A proline sits where a strand of the target gives way to a loop, and the binder gathers aromatic and polar side chains around it. The target is a bacterial multi-ubiquitin domain-containing protein, or possibly one domain of it, and the binder is a helical minibinder of 93 residues. All the structures and outcomes described here were computed, and none was confirmed by experiment.

Target sequence: MNESNPEAGAPQGGPHHHEFQIQIDRVHYTVAQERMTGSEIRRVPPTPIGPERDLFEVVPGHPDNKVDDNEVIEIRNGKRFFTAPGTINPGSVSIHLRTSAER

Starting binder: SAAELLRKLGEKFPDPELEAFQFYRKFKYMLQKGKKEEGFTQIRQNLIVYGGFTPEQAKEFVDYMYEFYVLYGENFDDDDAEYEEFIAFLKSQ

Backbone model:
């Protein structure tokens, strides 16, 4: 008995895919949610993205969007994010930079 | 030089080119929000604290990022292309 005409029409989980391929910092991940908060996105990597880093959504044709922890982001295949070091409060850092403007 | 600054960043980060681009992307975000002065200050501070840069090194690196932004930063539809061009630009400095 042959495998009767394996076909591009093989069963799927309906008209929408339930898994999405995204990138964070150029690393690919598979997620299963159509909508995710910033907090949920931060937990996608094996080591969650800590509060010391900001999270950004790449929006094609538009400036990047800084993602707040409670902000809901629509997830689709090819969605991209990046992180960067977070804001440092001037009073909490004992370094020359905050006084360098006084030269 | 930018090569010396990337090498220094590599002492703190395993992928200094990626980290440099992440710093640039945040700087670009701040520029696009009209926060130019805050952008220079914050990214220099981040380079000192996380990158181990001197104030002079941080200023130099952010000045390269600003030059790239002014020349090319609004010309990209594709962040992979922007990454490659940013790294090429830095290495040419």
């Amino acid at each position: 008995m042959n495998e009767s005409n394996p076909e591009a029409g093989a069963p799927q989980g309906g008209p929408h895919h339930h898994e999405f391929q995204i990138q964070i910092d150029r690393v690919h991940y598979t997620v299963a949610q159509e909508r995710m908060t910033g907090s949920e996105i931060r937990r996608v990597p094996p080591t969650p993205i800590g509060p010391e880093r900001d999270l950004f959504e790449v929006v094609p044709g538009h400036p990047d969007n800084k993602v707040d922890d409670n902000e809901v982001i629509e997830i689709r295949n090819g969605k991209r994010f990046f992180t960067a070091p977070g804001t440092i409060n001037p009073g909490s850092v004992s370094i020359h930079l905050r006084t360098s403007a006084e030269r | 030089s930018a090569a010396e600054l990337l090498r220094k960043l590599g002492e703190k980060f395993p992928d200094p080119e990626l980290e440099a681009f992440q710093f640039y992307r945040k700087f670009k975000y701040m520029l696009q929000k009209g926060k130019k002065e805050e952008g220079f200050t914050q990214i220099r501070q981040n380079l000192i604290v996380y990158g181990g840069f001197t104030p002079e090194q941080a200023k130099e690196f952010v000045d390269y990022m600003y030059e790239f932004y002014v020349l090319y930063g609004e010309n990209f539809d594709d962040d992979d292309a922007e990454y490659e061009e940013f790294i090429a630009f830095l290495k040419s400095q």

That proline was the target's Pro85. In the starting model, binder helix 2 ran past it and across the target's Phe56 and Phe82, which lay among charged residues. Helix 3 covered the target loop from Pro85 to Ile88, while helix 5 faced the target's Arg26 and Arg80. Each step made one or more binder substitutions in the best design so far, and these were carried forward only if the variant was predicted to bind better.

The first step, Y83R, was predicted to bind worse and was set aside. The binder's Tyr83, on helix 5, had rested against the target's Arg26. Arginine still reached that residue but put two positive charges together, a likely source of the loss. The binder's Gln22 also gave up a hydrogen bond to the target's Arg53 while gaining contact with Phe82.

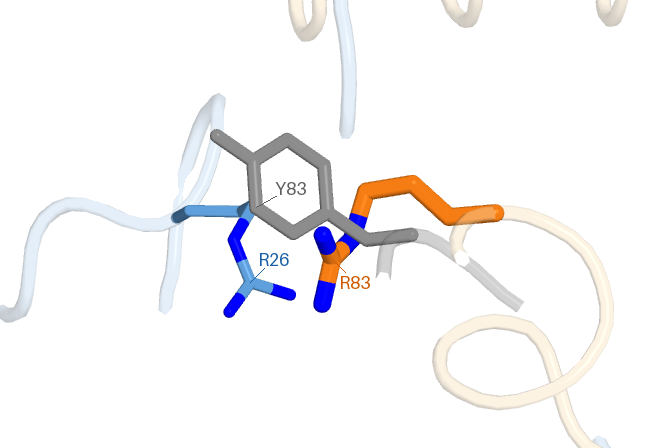
Y83R beside the target's Arg26, with the old side chain in gray, the new one in orange and the target in blue. Each close-up shows one of several predicted models, with close polar atoms joined by dashes; the description keeps to bonds found in a majority of the models.

D79T+E84A left predicted binding about the same, and neither substitution was kept. On helix 5, Asp79 had formed a salt bridge with the target's Arg80, whereas threonine only grazed Arg80 and Val58. Binder position 84 lost a faint contact with the target's Arg26. The salt bridge therefore looked dispensable, at least in this pairing.

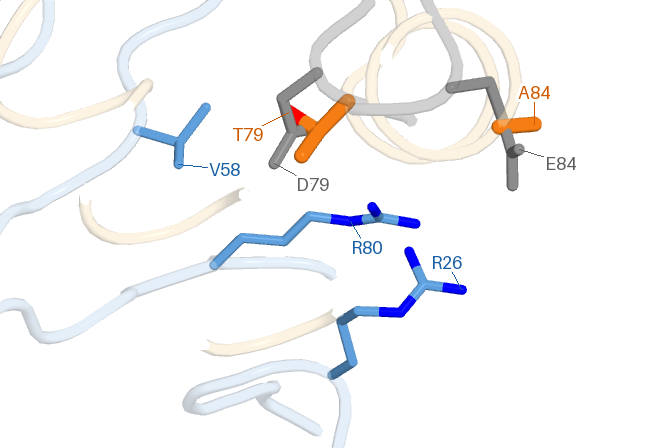
D79T+E84A with the target's Arg26, Val58 and Arg80.

K26F was expected neither to help nor to hurt, so lysine stayed. From helix 2, Lys26 had made a salt bridge to the target's Asp54, a hydrogen bond to the Pro85 backbone, and contacts with Phe56 and Ala84. Phenylalanine kept only the Phe56 contact, and some packing elsewhere disappeared too. The contacts did not explain why this cost so little.

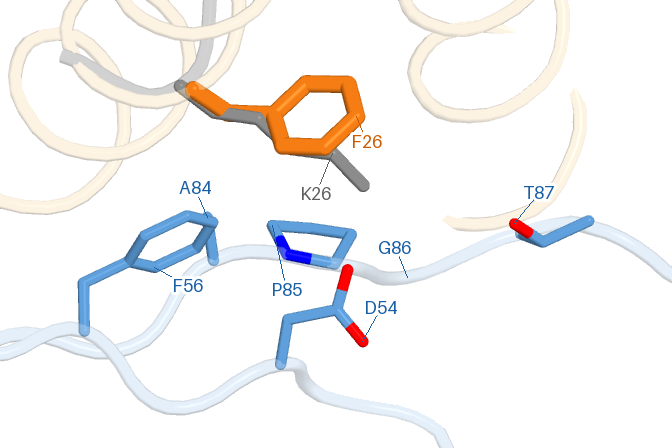
K26F among the target's Asp54, Phe56, Ala84 and Pro85.

Q22N brought a predicted gain and became the best design so far. Gln22, on helix 2, had hydrogen-bonded to the target's Asp25 and Arg53. Asparagine carries the same amide on a side chain one carbon shorter. It kept the Asp25 bond, released Arg53, settled against the target's Phe82 and bonded to the backbone of Thr83. The shorter reach may have suited this strand more closely.

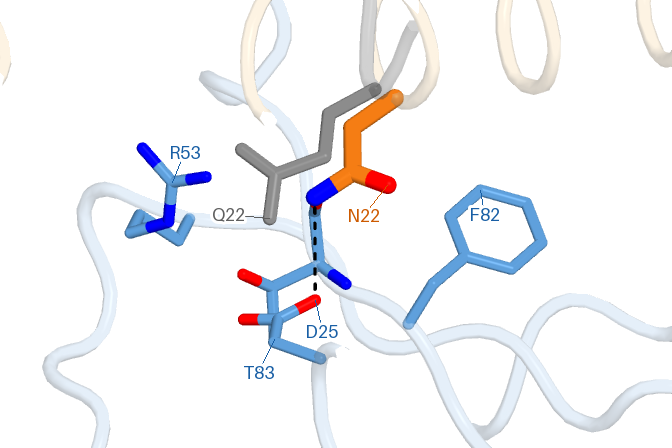
Q22N with the target's Asp25, Arg53, Phe82 and Thr83.

With Asn22 in place, N46Y made no real difference to predicted binding and was dropped. Asn46, on helix 3, had bonded to the target backbone at Pro85 and Gly86. Tyrosine kept the Gly86 bond and lay across Pro85, Gly86 and Ile88, while the binder's Tyr50 gained a bond to the backbone of the target's Thr87. The additions may simply have offset the lost bond.

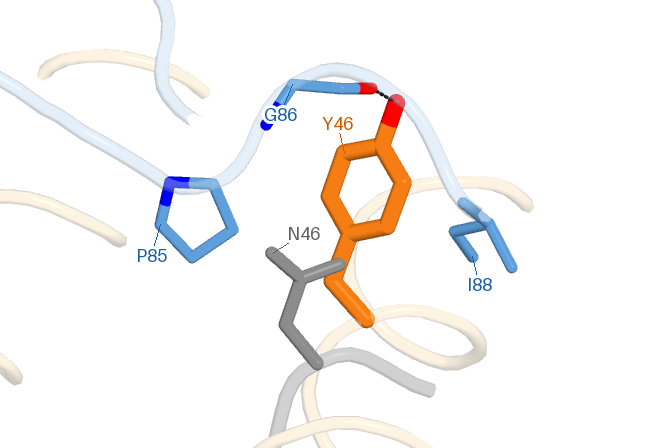
N46Y beside the target's Pro85, Gly86 and Ile88.

Y29D+Q45H produced a large predicted loss and was discarded. Tyr29, on helix 2, had leaned on the target's Phe56 and Lys66. Aspartate lost both contacts and, despite bonding to the backbone of the target's Asp64, placed a negative charge beside that acid. On helix 3, His45 lost a marginal contact with the target's Ile88, and Asn46 no longer packed against Pro85. New contacts from the binder's Lys33 did not compensate. Position 29 seemed the likelier cause, although the pair was not separated.

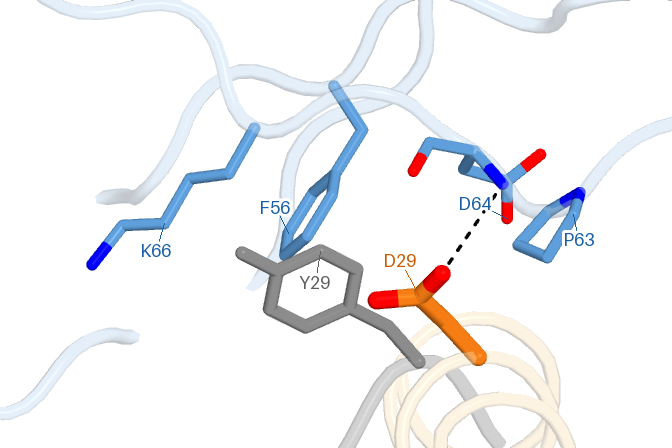
Y29D with the target's Phe56, Pro63, Asp64 and Lys66.

For D77P, the prediction was essentially unchanged, and aspartate remained. Asp77 sat in a binder loop and only brushed the target's Gly61, while proline made no lasting contact. There was apparently little at stake in this peripheral spot.

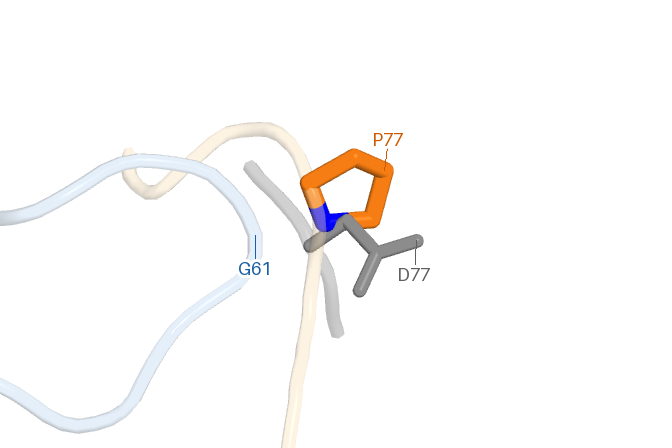
D77P near the target's Gly61.

N22Y+P55D was expected to hurt and was not retained. Tyrosine at binder position 22 lay against the target's Asp25 and Phe82, but lacked asparagine's hydrogen bonds to Asp25 and the Thr83 backbone. The binder's Leu18 also lost contact with Asp25. Position 55, on helix 4, had no stable contact with the target before or after, which pointed toward the tyrosine.

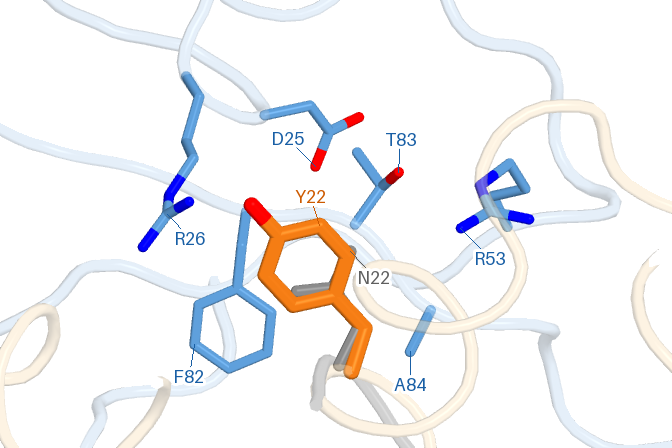
N22Y among the target's Asp25, Arg53, Phe82 and Thr83.

The next step, N22Y+Q32F, was also predicted to bind worse and was left behind. On helix 2, Phe32 met the target's Pro63 just as glutamine had. Tyr22 again lacked the amide's hydrogen bonds, and the binder's Leu18 again parted from the target's Asp25. The same result with a different partner strengthened the inference that a bulky ring was a poor replacement for the small amide.

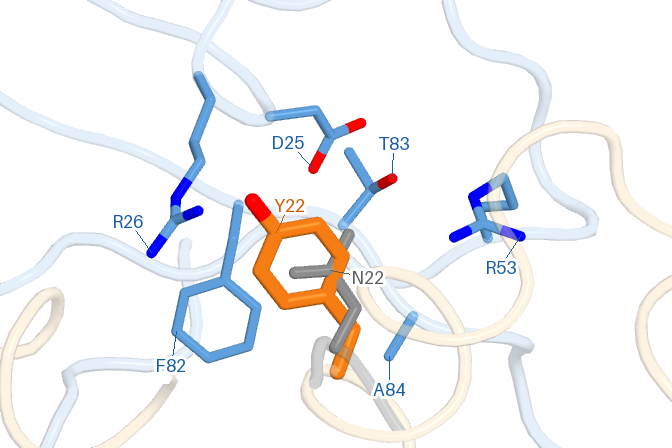
N22Y with the target's Asp25, Arg26, Phe82 and Thr83.

Q42R came out about level in predicted binding, so glutamine was kept. Gln42, on helix 3, had both touched and hydrogen-bonded to the target's Thr87. Arginine preserved the bond without the packing, and its charge found no salt-bridge partner. Either polar side chain seemed able to do the job.

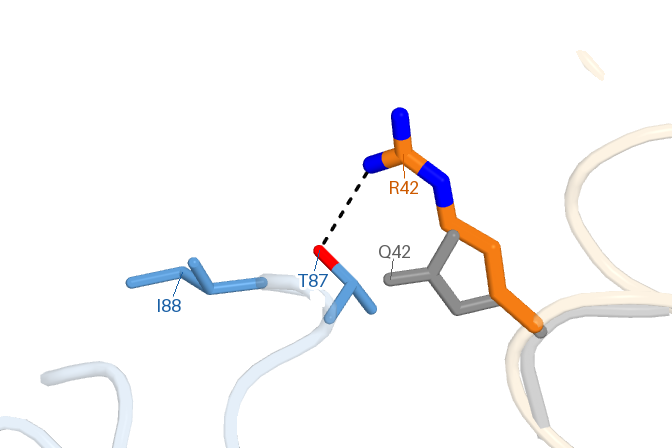
Q42R beside the target's Thr87 and Ile88.

N22Q+N46S gave neither a predicted gain nor a loss, and the best design so far stood. The restored Gln22 bonded to the target's Asp25 and Arg53 and lay against Thr83 and Ala84. Serine at binder position 46 lost asparagine's backbone bonds and only skimmed the target's Gly86 and Ile88. Given the earlier gain from Q22N, the contacts did not account for this tie, and asparagine's advantage may depend on its surroundings.

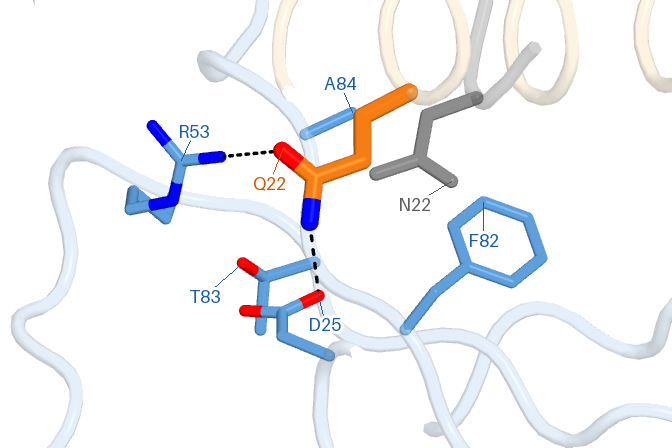
N22Q with the target's Asp25, Arg53, Thr83 and Ala84.

Y29F was predicted to bind about equally well and was not adopted. Without the hydroxyl, the binder's ring still covered the target's Phe56 and Lys66, and it touched Asp64 as well. This suggested that the aromatic ring was the useful part of Tyr29.

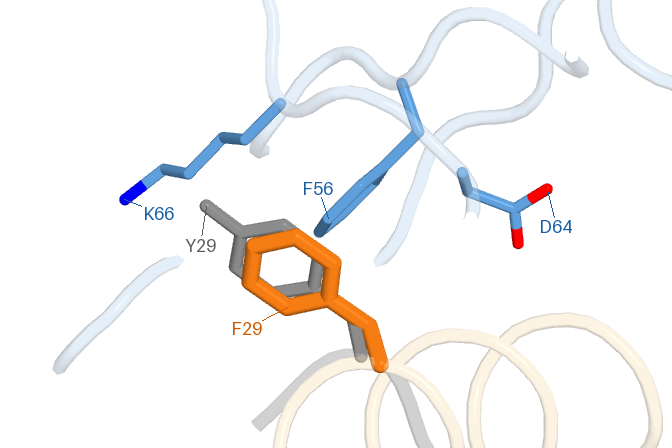
Y29F against the target's Phe56, Asp64 and Lys66.

I48F+D79V was predicted to bind better, and both substitutions joined Asn22 in the best design so far. Ile48, on helix 3, had made no consistent contact, but the larger phenylalanine reached Leu97 on a target helix. Val79, on helix 5, packed against the target's Arg80, replacing aspartate's salt bridge to it and contact with Val58. Added nonpolar contact could explain the gain, since even arginine offers a hydrocarbon stem, but neither substitution was tested alone.

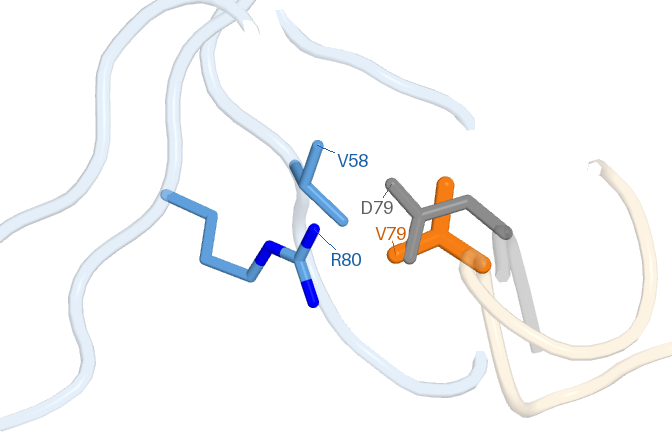
D79V beside the target's Val58 and Arg80.

On this new background, N22D was a predicted loss, so asparagine stayed. Aspartate has nearly the same shape and still fitted against the target's Phe82 and Thr83. However, it lacks the amide's hydrogen-bond donor, and the bonds to the target's Asp25 and Thr83 backbone vanished. It also set a negative charge next to Asp25. Shape alone was evidently not enough here.

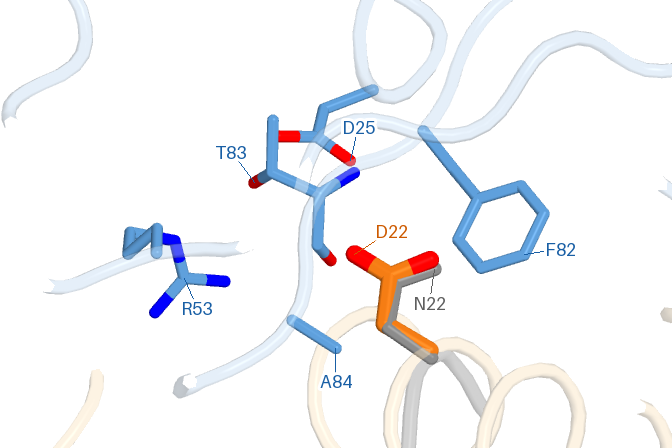
N22D with the target's Asp25, Phe82 and Thr83.

E17D+F76M had no clear effect on predicted binding and was passed over. Neither position 17 on helix 2 nor position 76 in a binder loop held a contact with the target, before or after. Elsewhere, the binder's Asp77 gained a bond to the backbone of the target's Gly61, and the binder's Gln45 slipped off the target's Ile88.

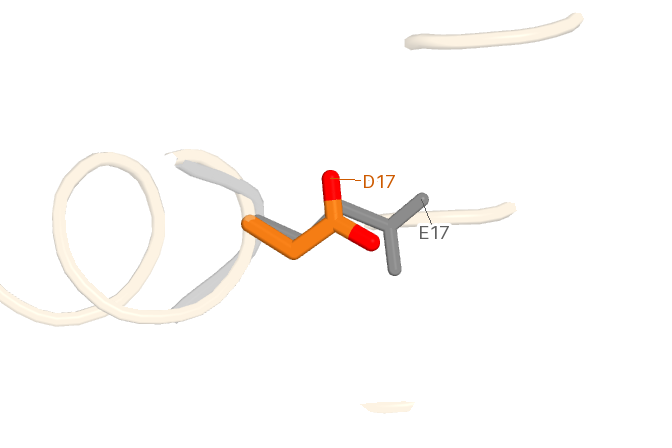
E17D, with no target residue near enough to be drawn.

The pair E19D+N46E was expected to hurt and went no further. Shortening Glu19, on helix 2, broke its salt bridge with the target's Arg53. Glutamate at binder position 46 touched the target's Ile88 but lost asparagine's contact with Pro85 and its bond to the Gly86 backbone. Either change could have contributed, one through insufficient reach and the other through a charge poorly suited to this uncharged loop.

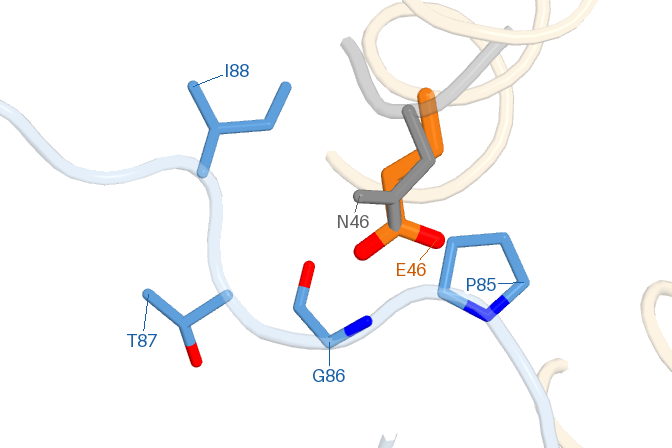
N46E along the target's Pro85, Gly86, Thr87 and Ile88.

With E19L+V79I, predicted binding held steady, and neither substitution was carried forward. Leucine at binder position 19 lost the salt bridge to the target's Arg53, while isoleucine at 79 met the target's Val58 in place of Arg80. Tolerance of the missing bridge hinted that Glu46 had been the greater problem in the previous step, though Ile79 could have masked a cost here.

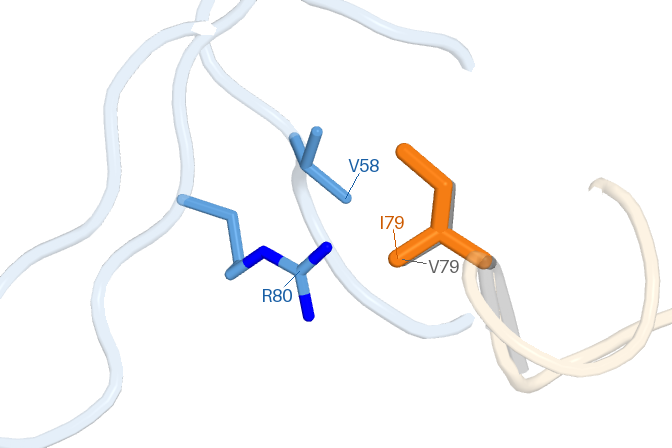
V79I with the target's Val58 and Arg80.

N22K+Y29D was predicted to bind far worse and was rejected. It removed both the binder amide that had bonded to the target's Asp25 and Thr83 and the ring that had covered the target's Phe56, Asp64 and Lys66. The variant could not be placed reliably on the target, so its new contacts were unknown. The result agreed with earlier losses involving these positions without showing how much each contributed.

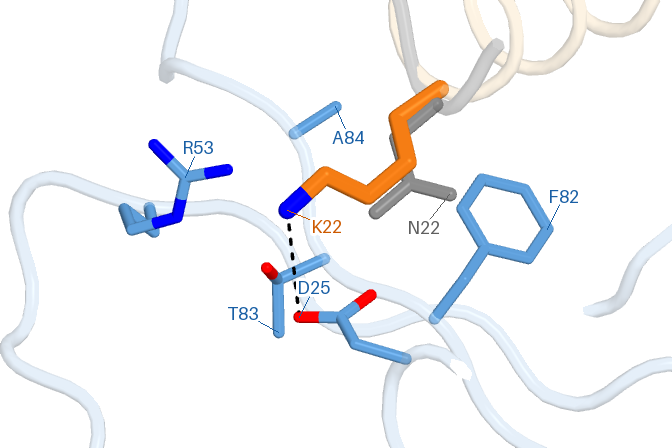
N22K with the target's Asp25, Arg53, Phe82 and Thr83.

The best design overall carried Q22N+I48F+D79V. It had a confidently modelled interface and was predicted to bind far better than the starting binder.

Final binder: SAAELLRKLGEKFPDPELEAFNFYRKFKYMLQKGKKEEGFTQIRQNLFVYGGFTPEQAKEFVDYMYEFYVLYGENFDDVDAEYEEFIAFLKSQ

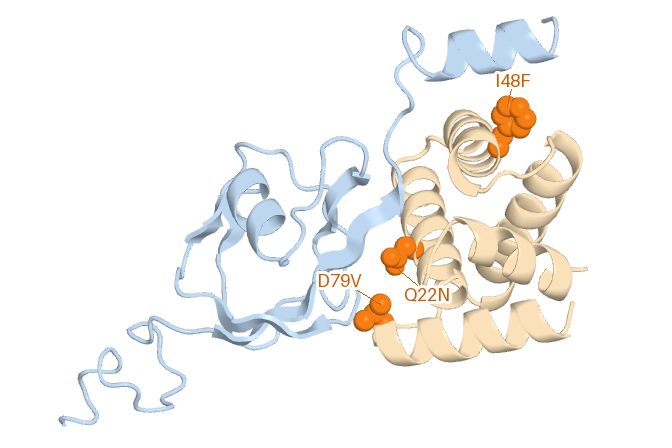
The whole final complex, with the target in pale blue, the binder in pale orange and the side chains that differ from the start as orange spheres.

Against this target, the predictions favored an interface built around binder helix 2. Position 22 did best with a neutral amide that could bond to the target's Asp25. Asparagine also bonded to the Thr83 backbone and beat glutamine in the direct comparison, although glutamine paired with Ser46 drew level. At binder position 29, an aromatic ring over the target's Phe56 and Lys66 appeared important, and tyrosine and phenylalanine served about equally.

Farther out, the predictions favored Phe48 and Val79 as a pair, presenting nonpolar surface to the target's Leu97 and Arg80, and preferred tyrosine to arginine at binder position 83. Position 46 accepted uncharged side chains of several sizes along the target's Pro85 loop. The binder's Phe23, Val49 and Tyr50 also covered that loop, and its Arg25 and Asp80 made salt bridges, but none of these was varied. The salt bridges from binder positions 19, 26 and 79 could each be absent without a predicted loss.

The clearest thing to avoid was like charge, since variants were predicted to bind worse when they placed an acid beside the target's Asp25 or Asp64, or an arginine beside its Arg26. Paired substitutions also argued, less directly, against tyrosine or lysine at binder position 22 and glutamate at 46.